# Fitting a minibinder to a Marinobacter DUF3558 protein

A tryptophan on a strand of the target, a DUF3558 domain-containing protein from Marinobacter, offered its broad aromatic ring to a 94-residue helical minibinder. Every structure and binding outcome described here was computed, and none came from measurement.

Target sequence: MTQRMPLIVSTLAGLILSGCAGQQTVSHGTDDPCQTLQAVIDDYPNGFAAFRGKARNTNLLTVYQAKEQLIEGQCEIWAWNQQDTAYACTVAAPDQEVAEQRHERTRELLQSCLGSSWESSEVERIRDAVPAGIVTRFTNPNSPAVVSIHSIIRATGARQQRSTALYIGSPARVNTLTE

Starting binder: DILKEFKKLSENKKELFLQLVQDLKGLADPRIQQAFFQFSDVSELDFARLKEELGKEIKKENGEVDKEAVKKFAKELFDDADEVIKQVDEIFEQ

Predicted starting complex, target first:
């Protein structure tokens, strides 16, 4: 009994390692989230063309299913035109505790994957003078993309709906109401 | 006066303007509009107020949105309105 064998077996934990503590929450859609993240960021100047799946047109933009998912949920590529695109994921959370844990794990994964060349900042979401979640942004002067994770609280009748959203794209679309 | 409010906004004001025009025409895509609220600083309450104020500027007396008024407003709002005007044309062709 004293040799709880290697069978326990870091190798199975190895599969879970592609989704480690933070990665397991973020990586339900990918085996190597850091590699996938970097590949998605690198393809932003090409409009995420390598990651575009099935298309759906709307009145304002074309929406593609994303071929790779960086977090659990629905990941899409939004194309307003050839030069104006975003990669975006959204996943609902059943309560505040799950939403906060998911946000924190995702933020930690992004920080780890992006490394020290990316600066992070965090601000509280405020909607109609009420706290509505948190945004963490990652920027790098050598990259045209921003990477941001959003913890979102939305009131619907007597309930609060909570979600986590990941964005990779133009900084202009996530910093809108500064002076 | 509504022009001044828009000019205080950041680069995301092109999408905000188009979302407002689509909503005023009854053509808003709820999922795309919800996503806009997820990522931008614009609250649903601010959106509703801007929609009311913009409607006063671009609606005809019969309540229909005036395409030419929309284009004129876009040219005053944006330094480079060409893409926005193209998208306005597409909205009105639906």
């Amino acid at each position: 009994m004293t040799q709880r064998m290697p069978l326990i077996v870091s190798t199975l934990a190895g599969l879970i390692l592609s989704g480690c503590a933070g990665q397991q929450t973020v990586s339900h859609g990918t085996d190597d989230p850091c590699q996938t993240l970097q590949a998605v960021i690198d393809d932003y100047p090409n409009g995420f063309a390598a990651f575009r799946g099935k298309a759906r047109n709307t009145n304002l933009l074309t929406v593609y299913q994303a071929k790779e998912q960086l977090i659990e949920g629905q990941c899409e590529i939004w194309a307003w035109n050839q030069q104006d695109t975003a990669y975006a994921c959204t996943v609902a959370a059943p309560d505040q505790e799950v939403a906060e844990q998911r946000h924190e794990r995702t933020r930690e994964l992004l920080q780890s994957c992006l490394g020290s060349s990316w600066e992070s900042s965090e601000v509280e979401r405020i909607r109609d003078a009420v706290p509505a979640g948190i945004v963490t942004r990652f920027t790098n002067p050598n990259s045209p993309a921003v990477v941001s994770i959003h913890s979102i609280i939305r009131a619907t009748g007597a309930r609060q709906q909570r979600s986590t959203a990941l964005y990779i794209g133009s900084p202009a679309r996530v910093n809108t109401l500064t002076e | 006066d509504i022009l001044k409010e828009f000019k205080k906004l950041s680069e995301n004001k092109k999408e905000l303007f188009l979302q407002l025009v689509q909503d005023l025409k009854g053509l808003a895509d709820p999922r795309i509009q919800q996503a806009f609220f997820q990522f931008s600083d614009v609250s649903e309450l601010d959106f509703a107020r801007l929609k009311e104020e913009l409607g006063k500027e671009i609606k005809k007396e019969n309540g229909e949105v005036d395409k030419e008024a929309v284009k004129k407003f876009a040219k005053e709002l944006f330094d480079d309105a060409d893409e926005v005007i193209k998208q306005v044309d597409e909205i009105f062709e639906q």

The binder's third helix lay against that tryptophan, Trp78, while its second helix met the target loop bearing Asn59 and Leu60.

## Trial 1: glutamine 38 to lysine

Binder Gln38 hydrogen-bonded to target Thr90, made a backbone hydrogen bond with Arg125 and rested against Ile152. With lysine there, computed binding went down. The variant could not be placed reliably, perhaps because lysine cannot accept hydrogen bonds as an amide does and brings positive charge near target arginines.

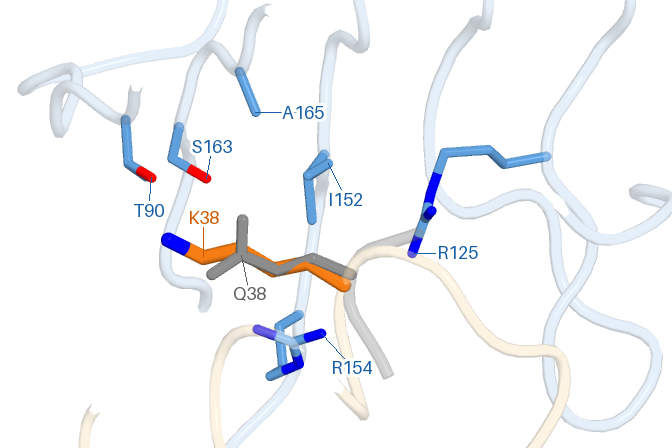
Glutamine 38 to lysine, with the old side chain gray, the new one orange and target residues, including Thr90, Arg125 and Ile152, blue. These views use one predicted model apiece and draw its polar contacts as dashes; only those that persist from model to model count as bonds in the text.

## Trial 2: isoleucine 32 to valine

Binder Ile32, in helix 3, lay against target Thr58 and Leu61. Shortening it to valine left predicted binding about the same. Valine kept only Leu61, while binder Asp29 and Asn12 picked up target Thr58 and Asn175, respectively, possibly compensating.

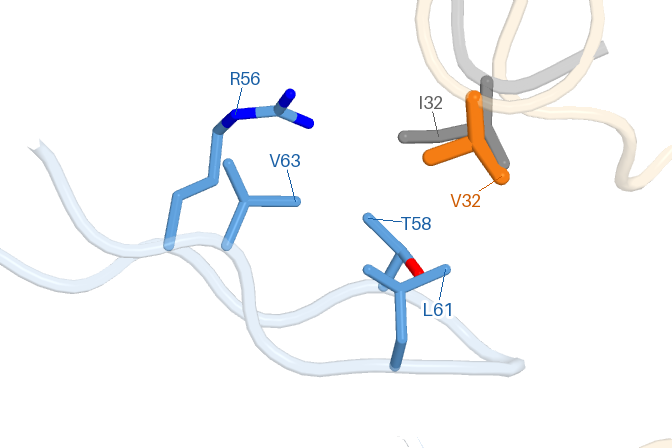
Isoleucine 32 to valine, beside target Thr58 and Leu61.

## Trial 3: isoleucine 32 to leucine

The same isoleucine next became leucine, and computed binding held roughly steady. Leucine touched both target Thr58 and Leu61, suggesting that this patch tolerated different branching. The starting binder remained the best design so far.

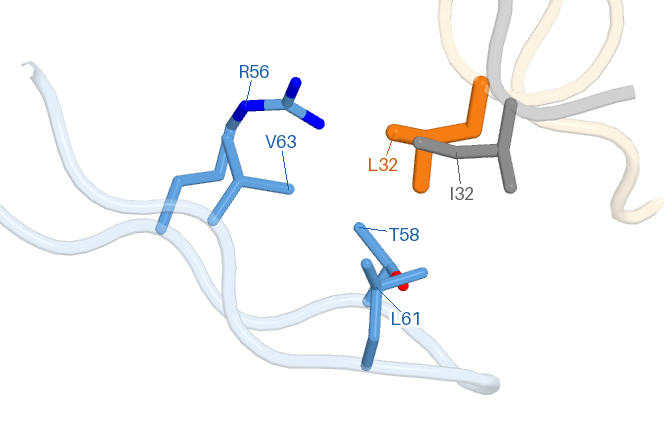
Isoleucine 32 to leucine, near target Thr58, Leu61 and Val63.

## Trial 4: phenylalanine 39 to valine and serine 40 to glutamate

Binder Phe39 nestled among target Trp78, Ala88, His150, Ala165 and Tyr167, and Ser40 made a backbone hydrogen bond with target Arg127. Substituting valine and glutamate was predicted to diminish binding, and no dependable arrangement emerged. Valine probably could not fill the ring's space, though glutamate may also have contributed.

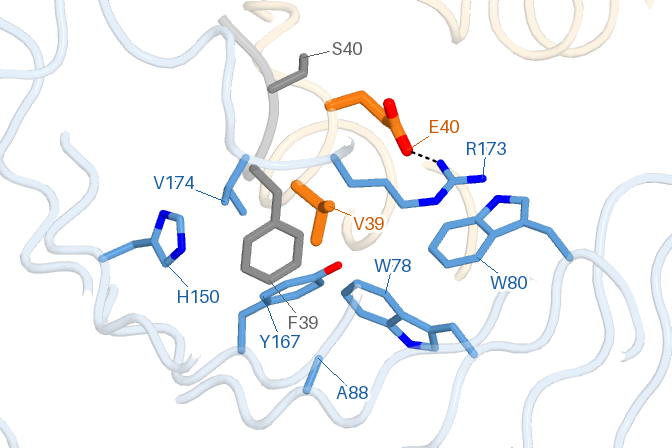
Phenylalanine 39 to valine and serine 40 to glutamate, with target Trp78, His150 and Tyr167.

## Trial 5: isoleucine 32 to glycine and glutamate 90 to histidine

Glycine replaced binder Ile32, the neighbor of target Thr58 and Leu61, and histidine replaced Glu90, which had no lasting target contact from helix 6. Computed binding went up, and both mutations were carried forward.

Gly32 only grazed the old partners, and His90 brushed target Asn59. Target Thr58 gained a hydrogen bond from binder Asp29 and contact with binder Arg31. Those neighbors may have settled closer, but neither mutation could be credited alone.

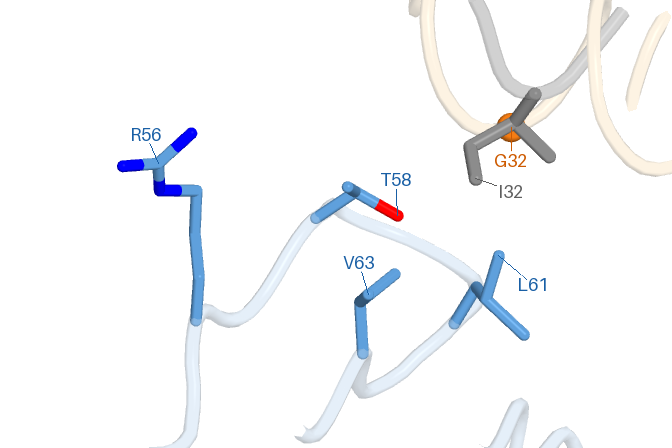
Isoleucine 32 to glycine, facing target Thr58 and Leu61.

## Trial 6: alanine 35 to isoleucine and aspartate 41 to leucine

Binder Ala35 sat against target Trp78, while loop residue Asp41 skimmed target Arg127 and Thr176. Isoleucine and leucine in their places sent computed binding sharply down. The binder's position became uncertain; a branched side chain may have crowded Trp78, or losing negative charge near Arg127 may have mattered.

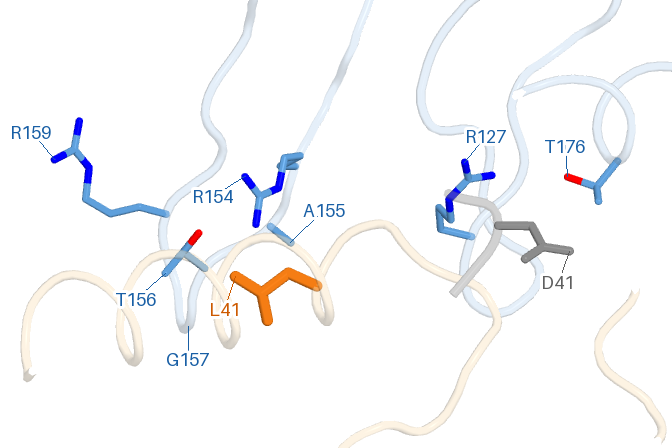
Aspartate 41 to leucine, overlaid on the earlier design's pose near target Arg127, Arg154 and Thr176.

## Trial 7: alanine 35 to glutamine

Binder Ala35, against target Trp78, was changed alone to glutamine. Predicted binding fell, leaving no trustworthy contacts to inspect. With Arg31 and Gly32 one helical turn away in the binder, the longer side chain may have lacked a comfortable fit.

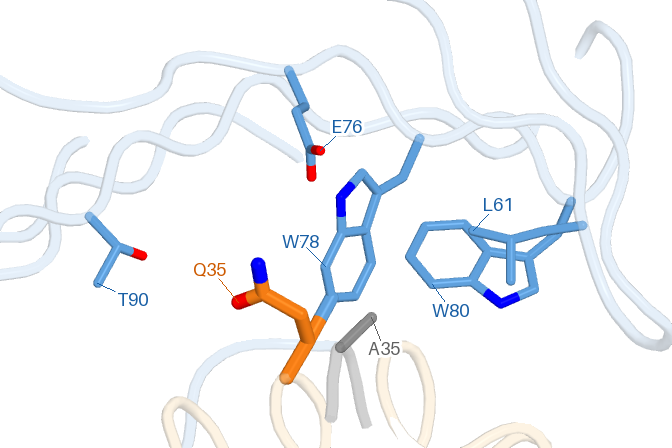
Alanine 35 to glutamine, among target Glu76, Trp78 and Thr90.

## Trial 8: leucine 18 to glutamate and serine 43 to tryptophan

Binder Leu18, in helix 2, lightly touched target Leu60, and loop residue Ser43 leaned on target Arg127 and hydrogen-bonded to Asp128. Glutamate and tryptophan together were predicted to diminish binding greatly. No convincing complex resulted. Either a charge beside a nonpolar patch or a bulky ring replacing a small hydroxyl could have been responsible.

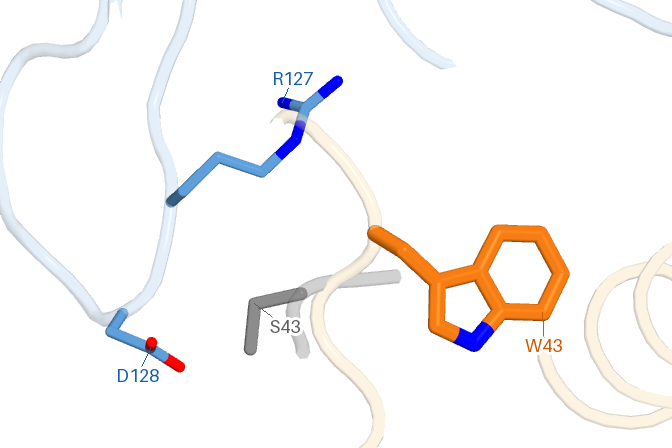
Serine 43 to tryptophan, overlaid on the earlier design's pose beside target Arg127 and Asp128.

## Trial 9: leucine 18 to valine and aspartate 29 to histidine

Valine replaced binder Leu18 near target Leu60, and histidine replaced loop residue Asp29, which touched and hydrogen-bonded to target Thr58. Computed binding dropped, and the docking was unresolved. Plausible costs included valine's shorter reach and the missing carboxylate.

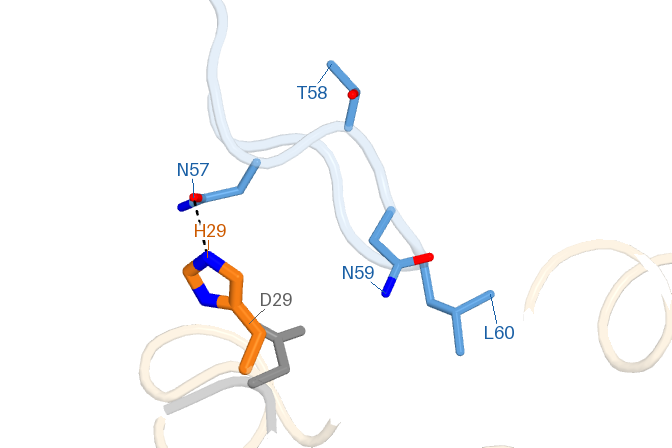
Aspartate 29 to histidine, alongside target Thr58, Asn59 and Leu60.

## Trial 10: aspartate 29 to leucine and glutamine 34 to tryptophan

Binder Asp29, the partner of target Thr58, became leucine, while Gln34, just within reach of target Arg154, became tryptophan. A large fall in predicted binding followed, with no settled placement. Leucine's side chain cannot hydrogen-bond, which may explain some of the loss, but tryptophan's effect could not be separated.

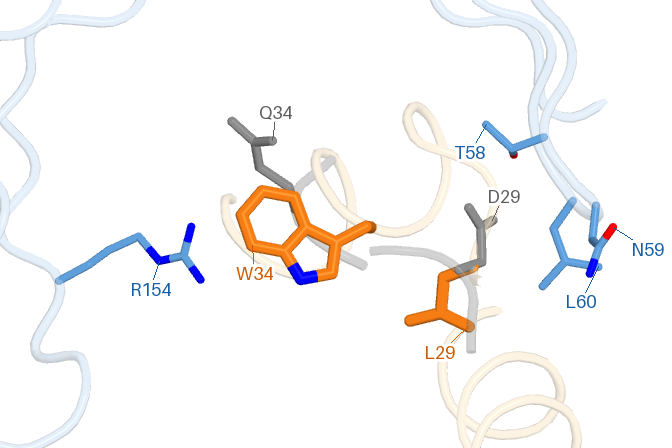
Aspartate 29 to leucine and glutamine 34 to tryptophan, overlaid on the earlier design's pose with target Thr58 and Arg154.

## Trial 11: leucine 18 to serine

Serine alone replaced binder Leu18, at the edge of target Leu60. Computed binding went down, and the modelled arrangement was unreliable. So light a contact hardly explained this; leucine may also have supported the binder's own fold.

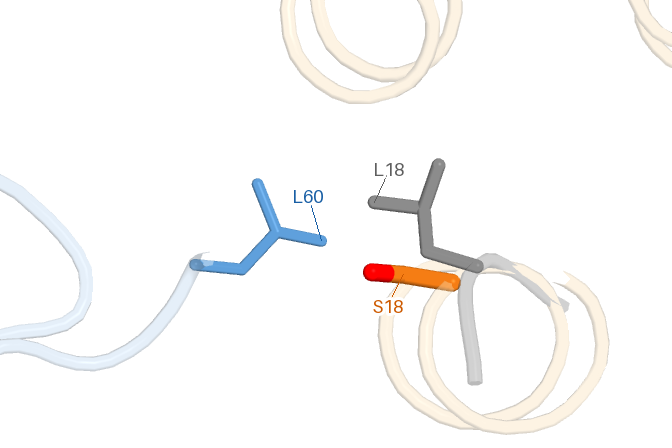
Leucine 18 to serine, near target Leu60.

## Trial 12: glutamine 19 to phenylalanine

Binder Gln19 pressed against target Leu60 from helix 2. Phenylalanine there was predicted to diminish binding. The ring still met Leu60, so the contacts offered no explanation. The trial 5 variant remained the best design so far.

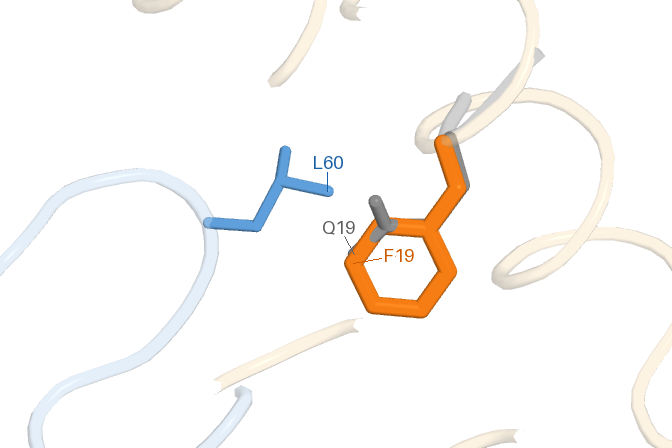
Glutamine 19 to phenylalanine, beside target Leu60.

## Trial 13: arginine 31 to histidine and glycine 32 to isoleucine

Binder Arg31 formed a salt bridge with target Glu76 and touched Thr58 and Val63, while Gly32 scarcely reached target Thr58 and Leu61. With histidine at 31 and isoleucine back at 32, computed binding rose, and both were kept.

His31 lay against Glu76 and hydrogen-bonded to it, and Ile32 covered Leu61 and Val63. Binder Asp29 traded its Thr58 hydrogen bond for a salt bridge with target Arg56, and target Asn59 exchanged contact with binder Gln22 for Gln94. A compact polar residue beside a nonpolar one may have suited this mixed surface, though their separate contributions were unknown.

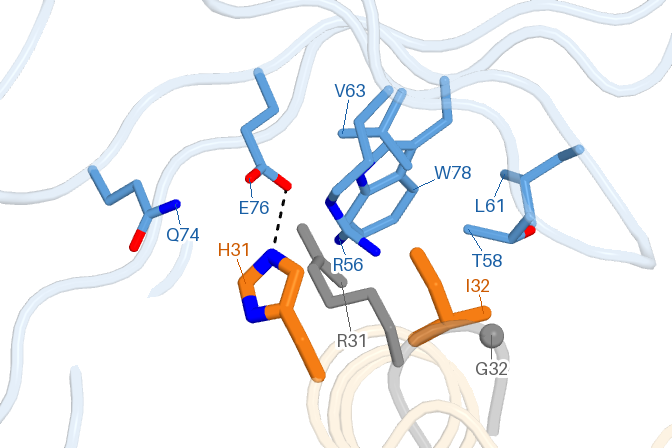
Arginine 31 to histidine and glycine 32 to isoleucine, with target Leu61, Val63 and Glu76.

## Trial 14: alanine 35 to glutamine

Binder Ala35, still against target Trp78, again became glutamine, now alongside His31 and Ile32. The mutation was predicted to boost binding and was carried forward.

Gln35 retained Trp78 and added a hydrogen bond to target Thr90, while binder Glu15 gained contact with target Trp80. Only positions 31 and 32 distinguished this variant from that of trial 7, so those neighbors probably determined whether glutamine could fit.

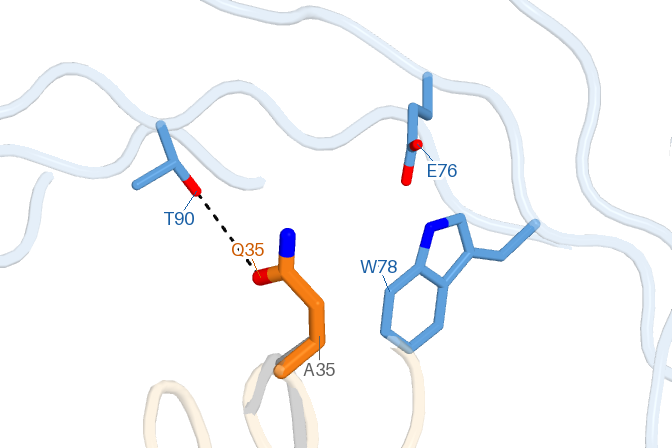
Alanine 35 to glutamine, near target Glu76, Trp78 and Thr90.

## Trial 15: glutamine 87 to isoleucine

Binder Gln87, in helix 6, made glancing contact with target Asn59, Leu60 and Trp80. Computed binding went up with isoleucine, which was retained. Ile87 only brushed Asn59 and Leu60, and binder Glu15 stopped packing against Trp80, so the contacts did not explain the gain.

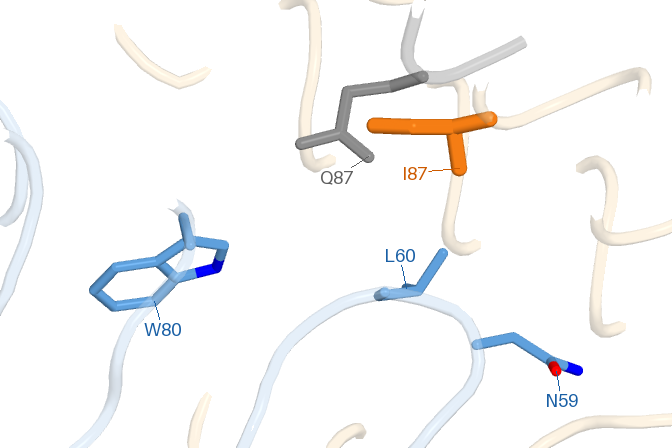
Glutamine 87 to isoleucine, near target Asn59, Leu60 and Trp80.

## The final design and what the target favors

The trial 15 variant was the best overall, with a confidently modelled interface and predicted binding far above the start. It differed from the starting binder by His31, Gln35, Ile87 and His90.

Final binder: DILKEFKKLSENKKELFLQLVQDLKGLADPHIQQQFFQFSDVSELDFARLKEELGKEIKKENGEVDKEAVKKFAKELFDDADEVIKIVDHIFEQ

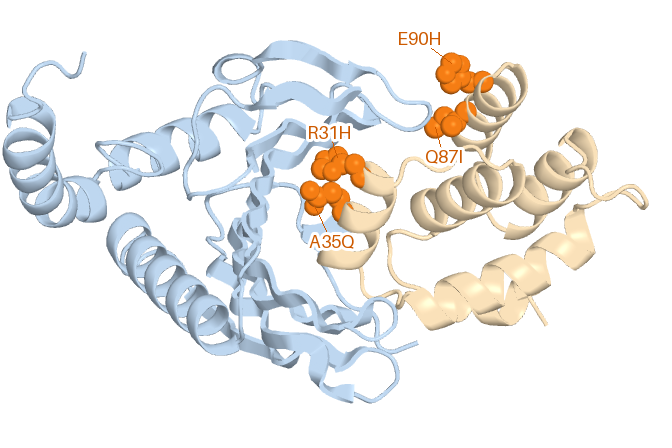
The whole final complex, with the target pale blue, the binder pale orange and side chains that differ from the start as orange spheres.

The predictions favored an interface carried by binder helix 3: aromatic Phe39 among target Ala88, His150, Ala165 and Tyr167, and the neutral amides of Gln35 and Gln38 at target Thr90. Gln35, lying on target Trp78, helped once His31 faced target Glu76 and Ile32 covered target Leu61. Position 32 tolerated valine and leucine in the starting binder.

Around that helix, they favored acidic Asp29 near target Arg56, small polar Ser43 at target Asp128, and Leu18 and Gln19 against target Leu60, with Ile87 and His90 near target Asn59. They argued against lysine at binder position 38, serine at 18 and phenylalanine at 19. Paired mutations also cautioned, less directly, against shrinking Phe39, replacing Asp29, or putting bulky nonpolar side chains at 34, 35, 41 and 43.